# Antibody mutations against a BRCT domain

A tryptophan on a β-strand, with two helices nearby, is the landmark of this site on a BRCT domain-containing protein from Bacilli. The binder is an antibody Fv. Every structure and binding outcome here is computed, and none is measured.

Target: FAEAPTQALVREFQELGVNLKLISDAPVATHTVFSGKKLVLTGKLTMFSRKDASDWLERQGAIVSGSVSKKTDLLIAGTDAGSKLTKAQELGVEIWSEAQFRDTMKA

Starting binder: VH: EVQLLESGGGLVQPGGSLRLTCATSGFTFSDYSMSWVRQAPGKGLEWVSSYNPYLGDAYYADSVKGRFTISRDNSKSTLSLHMNSLRAEDSALYFCAKAADPIISGYYFDSWGQGTLVTVSS VL: DIQMTQSPSTLSASVGDRVTITCRASQSIFPSLAWYQQKPGKAPKLLIYTAFSLQSGVPSRFSGSGSGTEFTLTISSLQPDDFATYYCQHSSKHLVTFGQGTKVEIK

H: and L: mark heavy- and light-chain residues, numbered sequentially along each chain; unprefixed residues belong to the target. Each variant is built on and compared with the incumbent, the best design so far.

## Valine in place of H:Tyr54

This CDR-H2 tyrosine packs against helical Leu85, Thr86 and Gln89 and hydrogen-bonds to Thr86. Can valine substitute?

Prediction: Computed binding goes down, and no reliable pose emerges. Valine probably lacks the reach to cover the helix, and has no hydroxyl.

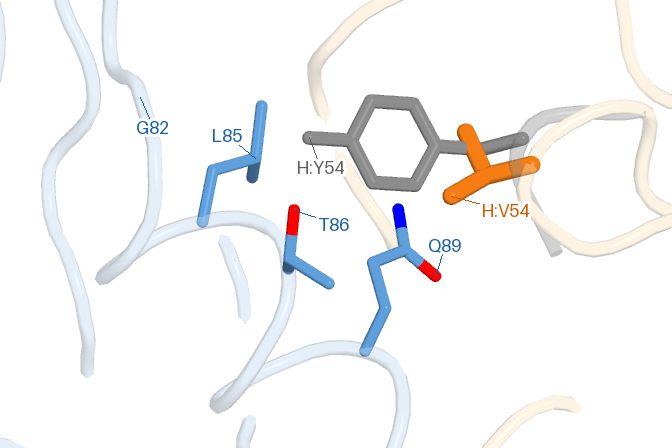
H:Val54 overlaid on the earlier pose near Leu85, Thr86 and Gln89, with old side chains gray, new ones orange and target residues blue. Only one of the repeated predictions is pictured each time, with dashes for its possible hydrogen bonds; the text counts only contacts that most of the models share.

## Aspartate in place of L:Phe30, threonine in place of L:Pro31

In CDR-L1, the phenylalanine contacts Phe34, Lys37, Asp73, Leu74 and Trp96, while the proline touches Val33. How do polar replacements fare?

Prediction: The pair is predicted to be strongly deleterious, leaving the pose uncertain. Charge probably suits this largely hydrophobic patch poorly, though neither mutation is isolated.

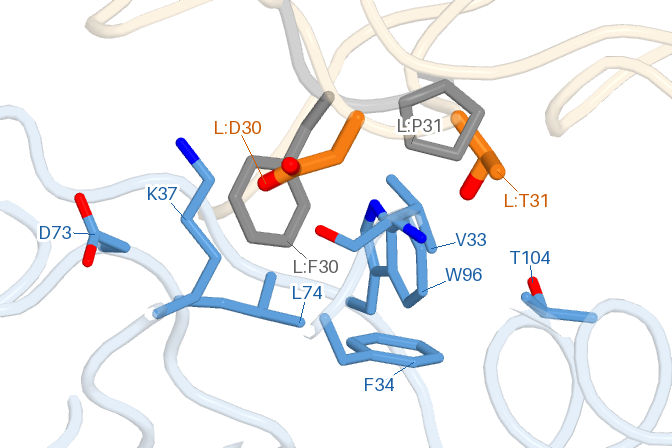
L:Asp30 and L:Thr31 overlaid on the earlier pose near Val33, Phe34 and Trp96.

## Aspartate in place of H:Ile103

This CDR-H3 isoleucine only grazes Ala77, Leu85, Gln89 and Ile95. What does a charge do here?

Prediction: Predicted affinity decreases sharply, with no dependable pose. Desolvating a carboxylate among mostly nonpolar neighbors is probably costly.

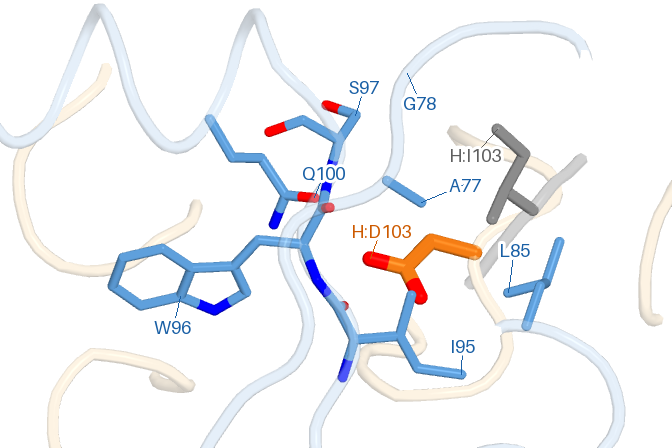
H:Asp103 overlaid on the earlier pose near Ala77, Leu85 and Ile95.

## Leucine in place of L:Phe30, lysine in place of L:Pro31

The ring lies against the Phe34 patch, the proline against Val33. What follows from an aliphatic and a basic replacement?

Prediction: The variant is expected to be a much weaker binder, and its placement is unresolved. Leucine may underfill the patch, or lysine may disfavor Val33's surroundings.

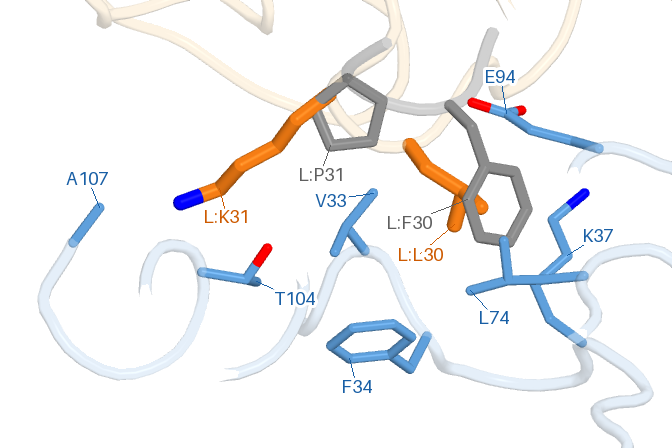
L:Leu30 and L:Lys31 near Val33, Phe34 and Leu74.

## Arginine in place of L:Tyr49, asparagine in place of L:Phe52

The framework tyrosine hydrogen-bonds to Asp103; the CDR-L2 phenylalanine brushes Ala107. Does this exchange matter?

Prediction: The pair is predicted to be neutral, so the incumbent stays. Arginine forms a salt bridge with Asp103 but approaches Arg102, so attraction and repulsion may cancel. Asparagine rests against Ala107.

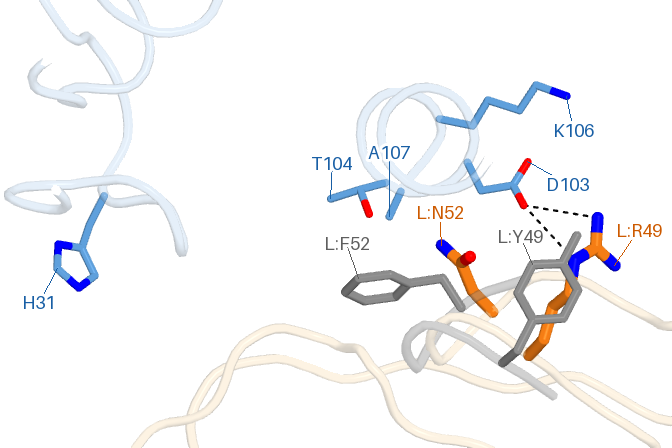
L:Arg49 and L:Asn52 near Asp103, Thr104 and Ala107.

## Alanine in place of H:Pro53

This CDR-H2 proline makes no lasting target contact. Does its identity count?

Prediction: Predicted affinity increases, and this variant becomes the incumbent. Alanine makes no steady contact either. Elsewhere, H:Ile104 gains Ser97 and L:Phe30 gains Val33, while H:Asp101 loses its Ser97 bond. The contacts offer no clear explanation; the loop may relax.

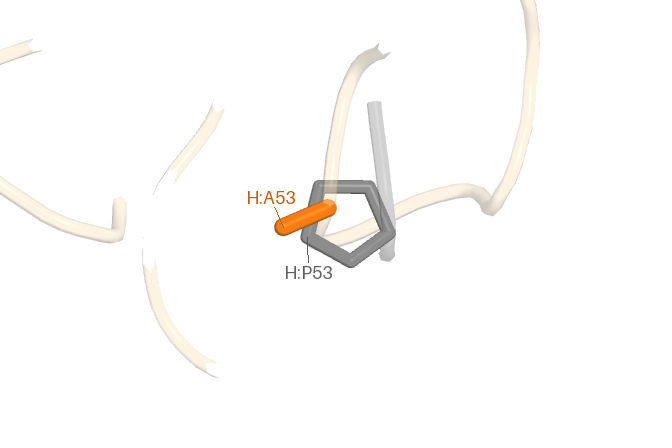
H:Ala53, with no target residue close enough to draw.

## Tryptophan in place of L:Ile29

This CDR-L1 isoleucine has no persistent target contact. What does a large ring bring?

Prediction: Computed binding goes down. Tryptophan reaches Lys37 and Leu74, but L:Thr50 loses its hydrogen bond to Gln100. The bulk may displace the loop.

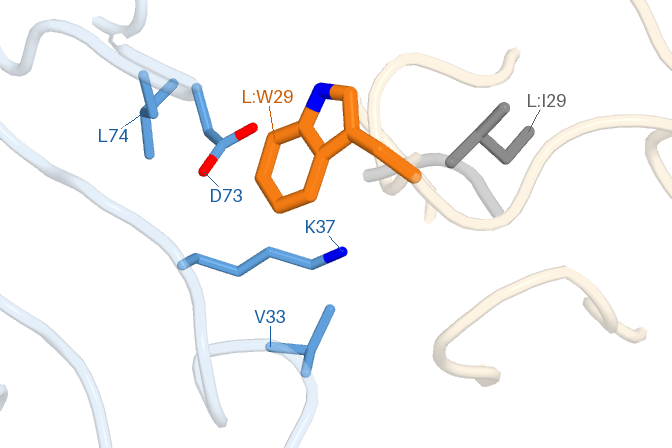
L:Trp29 near Lys37, Asp73 and Leu74.

## Isoleucine in place of H:Leu55, methionine in place of L:Ser28

The CDR-H2 leucine packs against Gln89 and Glu90; the CDR-L1 serine has no steady partner. What changes?

Prediction: Predicted affinity is about unchanged, and neither mutation is kept. Isoleucine preserves both contacts, while methionine merely skims Thr32 and Val33. Some other contacts lapse, including H:Tyr54's bond to Thr86, apparently at little net cost.

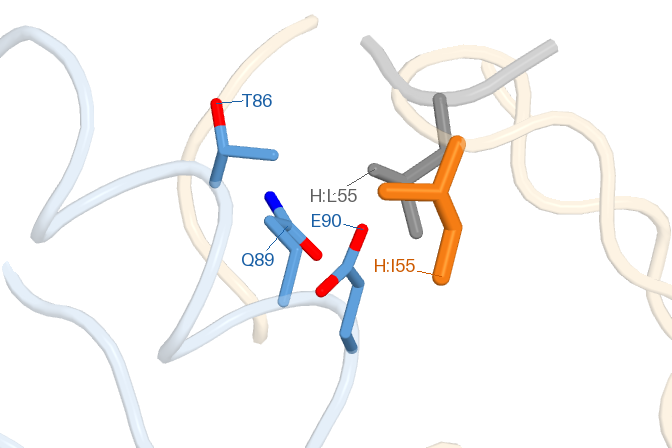
H:Ile55 near Thr86, Gln89 and Glu90.

## Isoleucine in place of L:Pro31

In the incumbent, this proline touches Val33 and Trp96. How does a larger hydrophobe compare?

Prediction: The mutation is predicted to be deleterious. Isoleucine keeps both contacts, but hydrogen bonds from L:Ser32 to Trp96 and L:Thr50 to Gln100 disappear. Branching beside the backbone may disturb its neighbors.

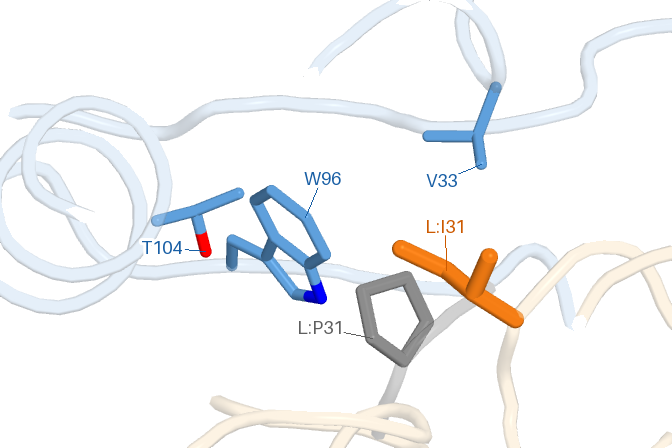
L:Ile31 near Val33, Trp96 and Thr104.

## Serine in place of H:Tyr54, phenylalanine in place of H:Ile104

The tyrosine covers the Leu85 helix; the CDR-H3 isoleucine meets Trp96, Ser97 and Gln100. What if one shrinks and the other grows?

Prediction: Computed binding goes down steeply, without a trustworthy pose. Losing the tyrosine ring probably contributes, as with valine; phenylalanine's share is unknown.

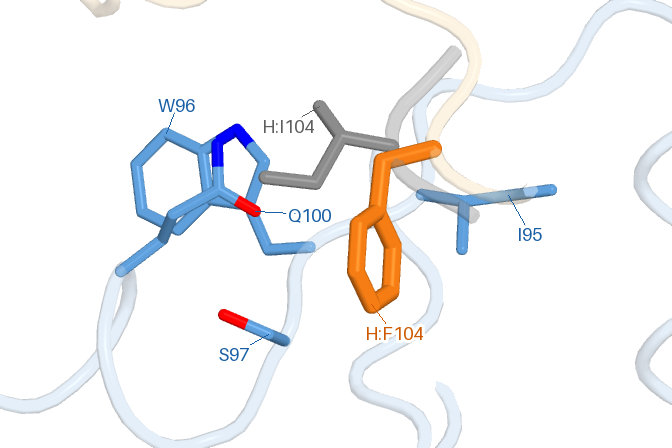
H:Phe104 near Trp96, Ser97 and Gln100.

## Asparagine in place of H:Gly106, alanine in place of L:Ser53

The CDR-H3 glycine has no stable contact, and the CDR-L2 serine lightly touches Asp103. How does the pair perform?

Prediction: The variant is expected to be a stronger binder and becomes the incumbent. Asparagine hydrogen-bonds to Glu94 and the Ile95 backbone, while alanine packs against Asp103. An amide plausibly suits the strand edge, but either mutation could be responsible.

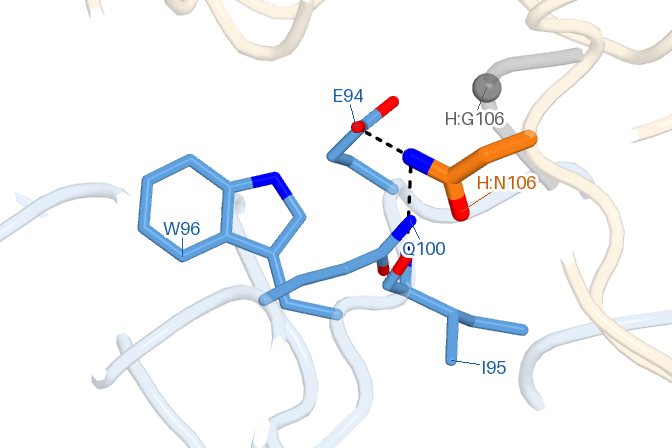
H:Asn106 near Glu94, Ile95 and Trp96.

## Threonine in place of H:Ser105, leucine in place of L:Lys93

The CDR-H3 serine grazes Gln89, Val93 and Ile95; the CDR-L3 lysine grazes Leu91 and Gly92. Are these positions adjustable?

Prediction: Predicted affinity decreases greatly, and the pose is unreliable. Threonine's methyl may crowd the strand, or lysine's charge may be missed on this acidic face.

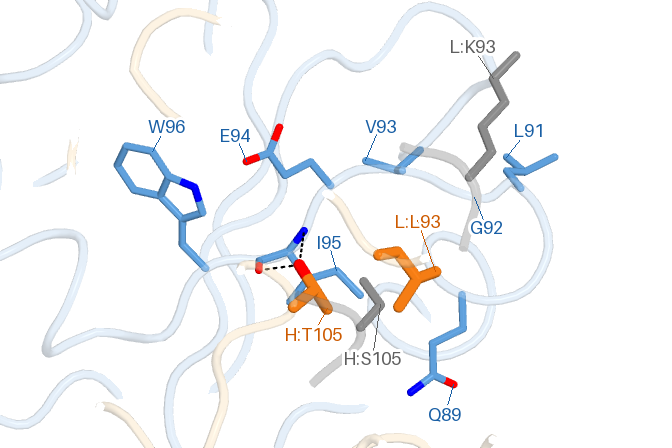
H:Thr105 and L:Leu93 near Gln89, Gly92 and Ile95.

## Glutamate in place of L:His94

This CDR-L3 histidine hydrogen-bonds to the Gln89 backbone. Can glutamate serve?

Prediction: The mutation is predicted to be severely deleterious, and no convincing pose forms. Glutamate cannot donate to a carbonyl, and negative charge probably suits this helix's C-terminal end poorly.

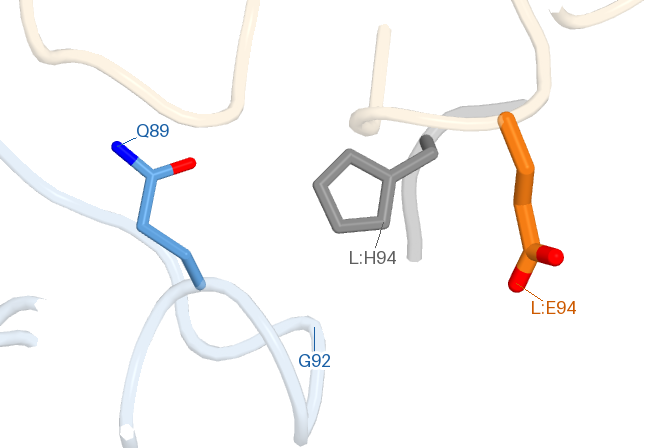
L:Glu94 near Gln89 and Gly92.

## Tryptophan in place of L:Tyr49

The tyrosine now packs against Gln100 and hydrogen-bonds to Asp103. What about a bigger aromatic?

Prediction: Computed binding goes down. Tryptophan keeps only Gln100, while L:Thr50 loses its Thr104 bond and L:Ala53 loses Asp103. Despite new CDR-H3 contacts, the wider ring may push CDR-L2 off this helix.

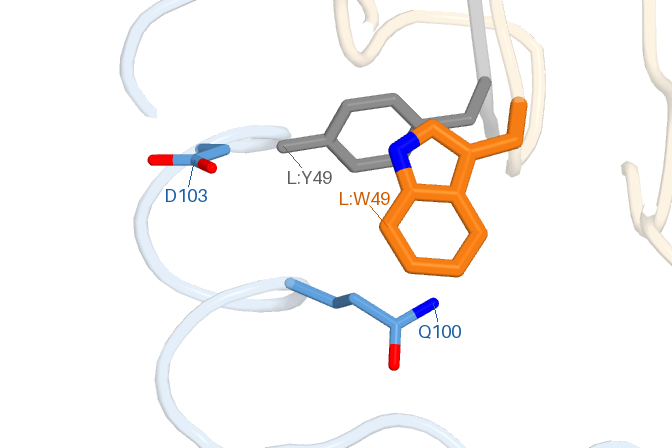
L:Trp49 near Gln100 and Asp103.

## Leucine in place of L:Pro31

The proline's packing partner is now Val33 alone. How does leucine fare?

Prediction: The mutation is predicted to be beneficial and joins the incumbent. Leucine touches Val33 and Trp96, although L:Phe30 lets go of Trp96. Isoleucine has the same partners, so the difference may lie in leucine's more distant branch point, or in the changed background.

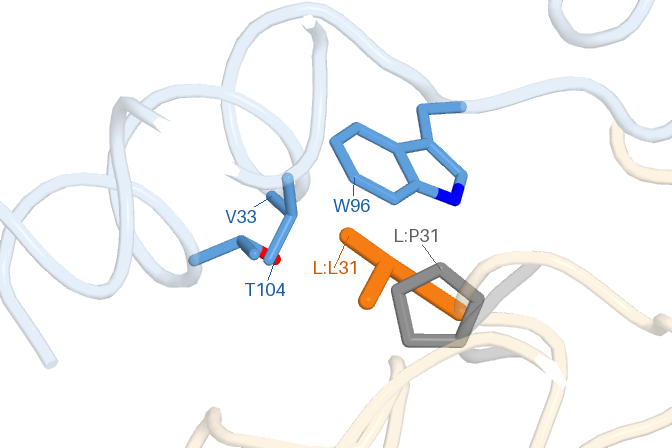
L:Leu31 near Val33, Trp96 and Thr104.

## Proline in place of L:Lys93

The lysine sits loosely beside Leu91 and Gly92. What does a rigid residue do?

Prediction: Expect a weaker binder. Proline packs against Gln89 and Gly92, and contacts appear elsewhere, so these do not explain the result. As with leucine here, the lost charge may matter.

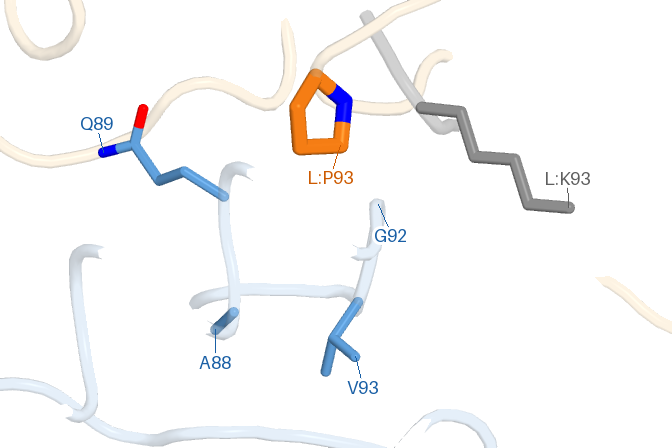
L:Pro93 near Gln89 and Gly92, with the old binder overlaid on the new pose.

## Leucine in place of both L:Tyr49 and L:Phe52

The tyrosine contacts Gln100 and hydrogen-bonds to Asp103; the phenylalanine now touches Val33 and Thr104. Can aliphatic side chains stand in?

Prediction: Computed binding goes up, giving a new incumbent. L:Leu49 keeps Gln100 and L:Leu52 keeps Thr104. In CDR-H3, H:Ile104 trades Ile95 and Trp96 for Ala77, H:Ser105 bonds to the Ile95 backbone, and H:Asn106 bonds to Gln89. Less bulk may let the antibody settle, though the two mutations cannot be separated.

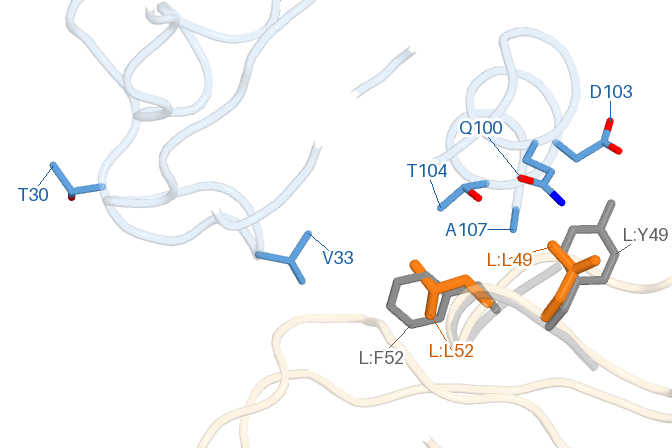
L:Leu49 and L:Leu52 near Gln100, Asp103 and Thr104.

## Glycine in place of H:Tyr54, serine in place of H:Asp101

The tyrosine lies along Leu85, Thr86 and Gln89; the CDR-H3 aspartate again hydrogen-bonds to Ser97. What happens when both shrink?

Prediction: Predicted affinity decreases markedly. Glycine scarcely reaches Gln89, serine bonds to Gln100 instead, and H:Ile104 loses Ala77 and Gln89. The missing ring is a likely contributor, although serine may share responsibility.

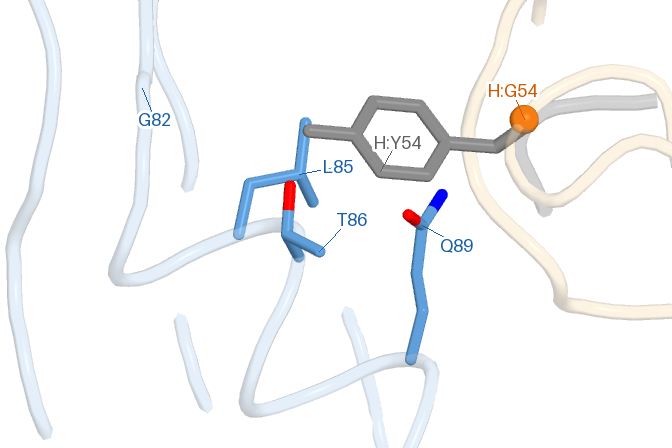
H:Gly54 near Leu85, Thr86 and Gln89.

## What the predictions favor

The best design carries H:Ala53, H:Asn106, L:Leu31, L:Leu49, L:Leu52 and L:Ala53. Its interface is modelled confidently, and it is expected to be a much stronger binder than the start.

Final binder: VH: EVQLLESGGGLVQPGGSLRLTCATSGFTFSDYSMSWVRQAPGKGLEWVSSYNAYLGDAYYADSVKGRFTISRDNSKSTLSLHMNSLRAEDSALYFCAKAADPIISNYYFDSWGQGTLVTVSS VL: DIQMTQSPSTLSASVGDRVTITCRASQSIFLSLAWYQQKPGKAPKLLILTALALQSGVPSRFSGSGSGTEFTLTISSLQPDDFATYYCQHSSKHLVTFGQGTKVEIK

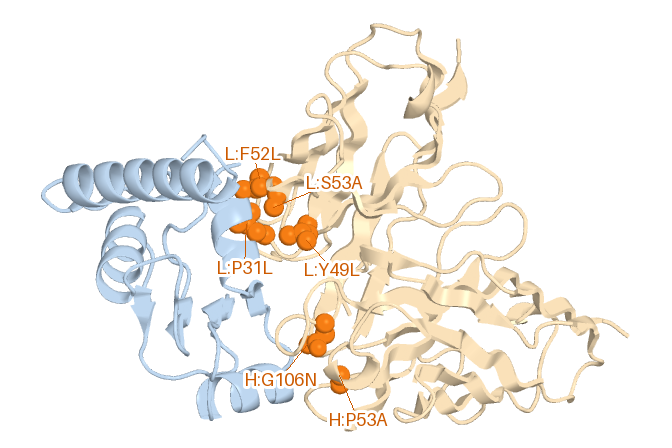
The final complex, target pale blue and binder pale orange, with mutated side chains as orange spheres.

The predictions favor two aromatic anchors: H:Tyr54 on the Leu85 helix and, on evidence from paired mutations only, L:Phe30 against Phe34, Lys37 and Leu74. Between them, the modelled interface uses hydrogen bonds: H:Ser105 to the Ile95 backbone, H:Asn106 and L:His94 to Gln89, and H:Tyr108 and L:Ser32 to Glu94. Modest nonpolar side chains suit the rest, with L:Leu31 on Trp96 and L:Leu49, L:Leu52 and L:Ala53 along the Gln100 helix.

The models disfavor small replacements for H:Tyr54, acids at H:103 or L:94, tryptophan at L:29 or L:49, isoleucine at L:31 and proline at L:93. Extra contacts alone do not guarantee higher predicted affinity.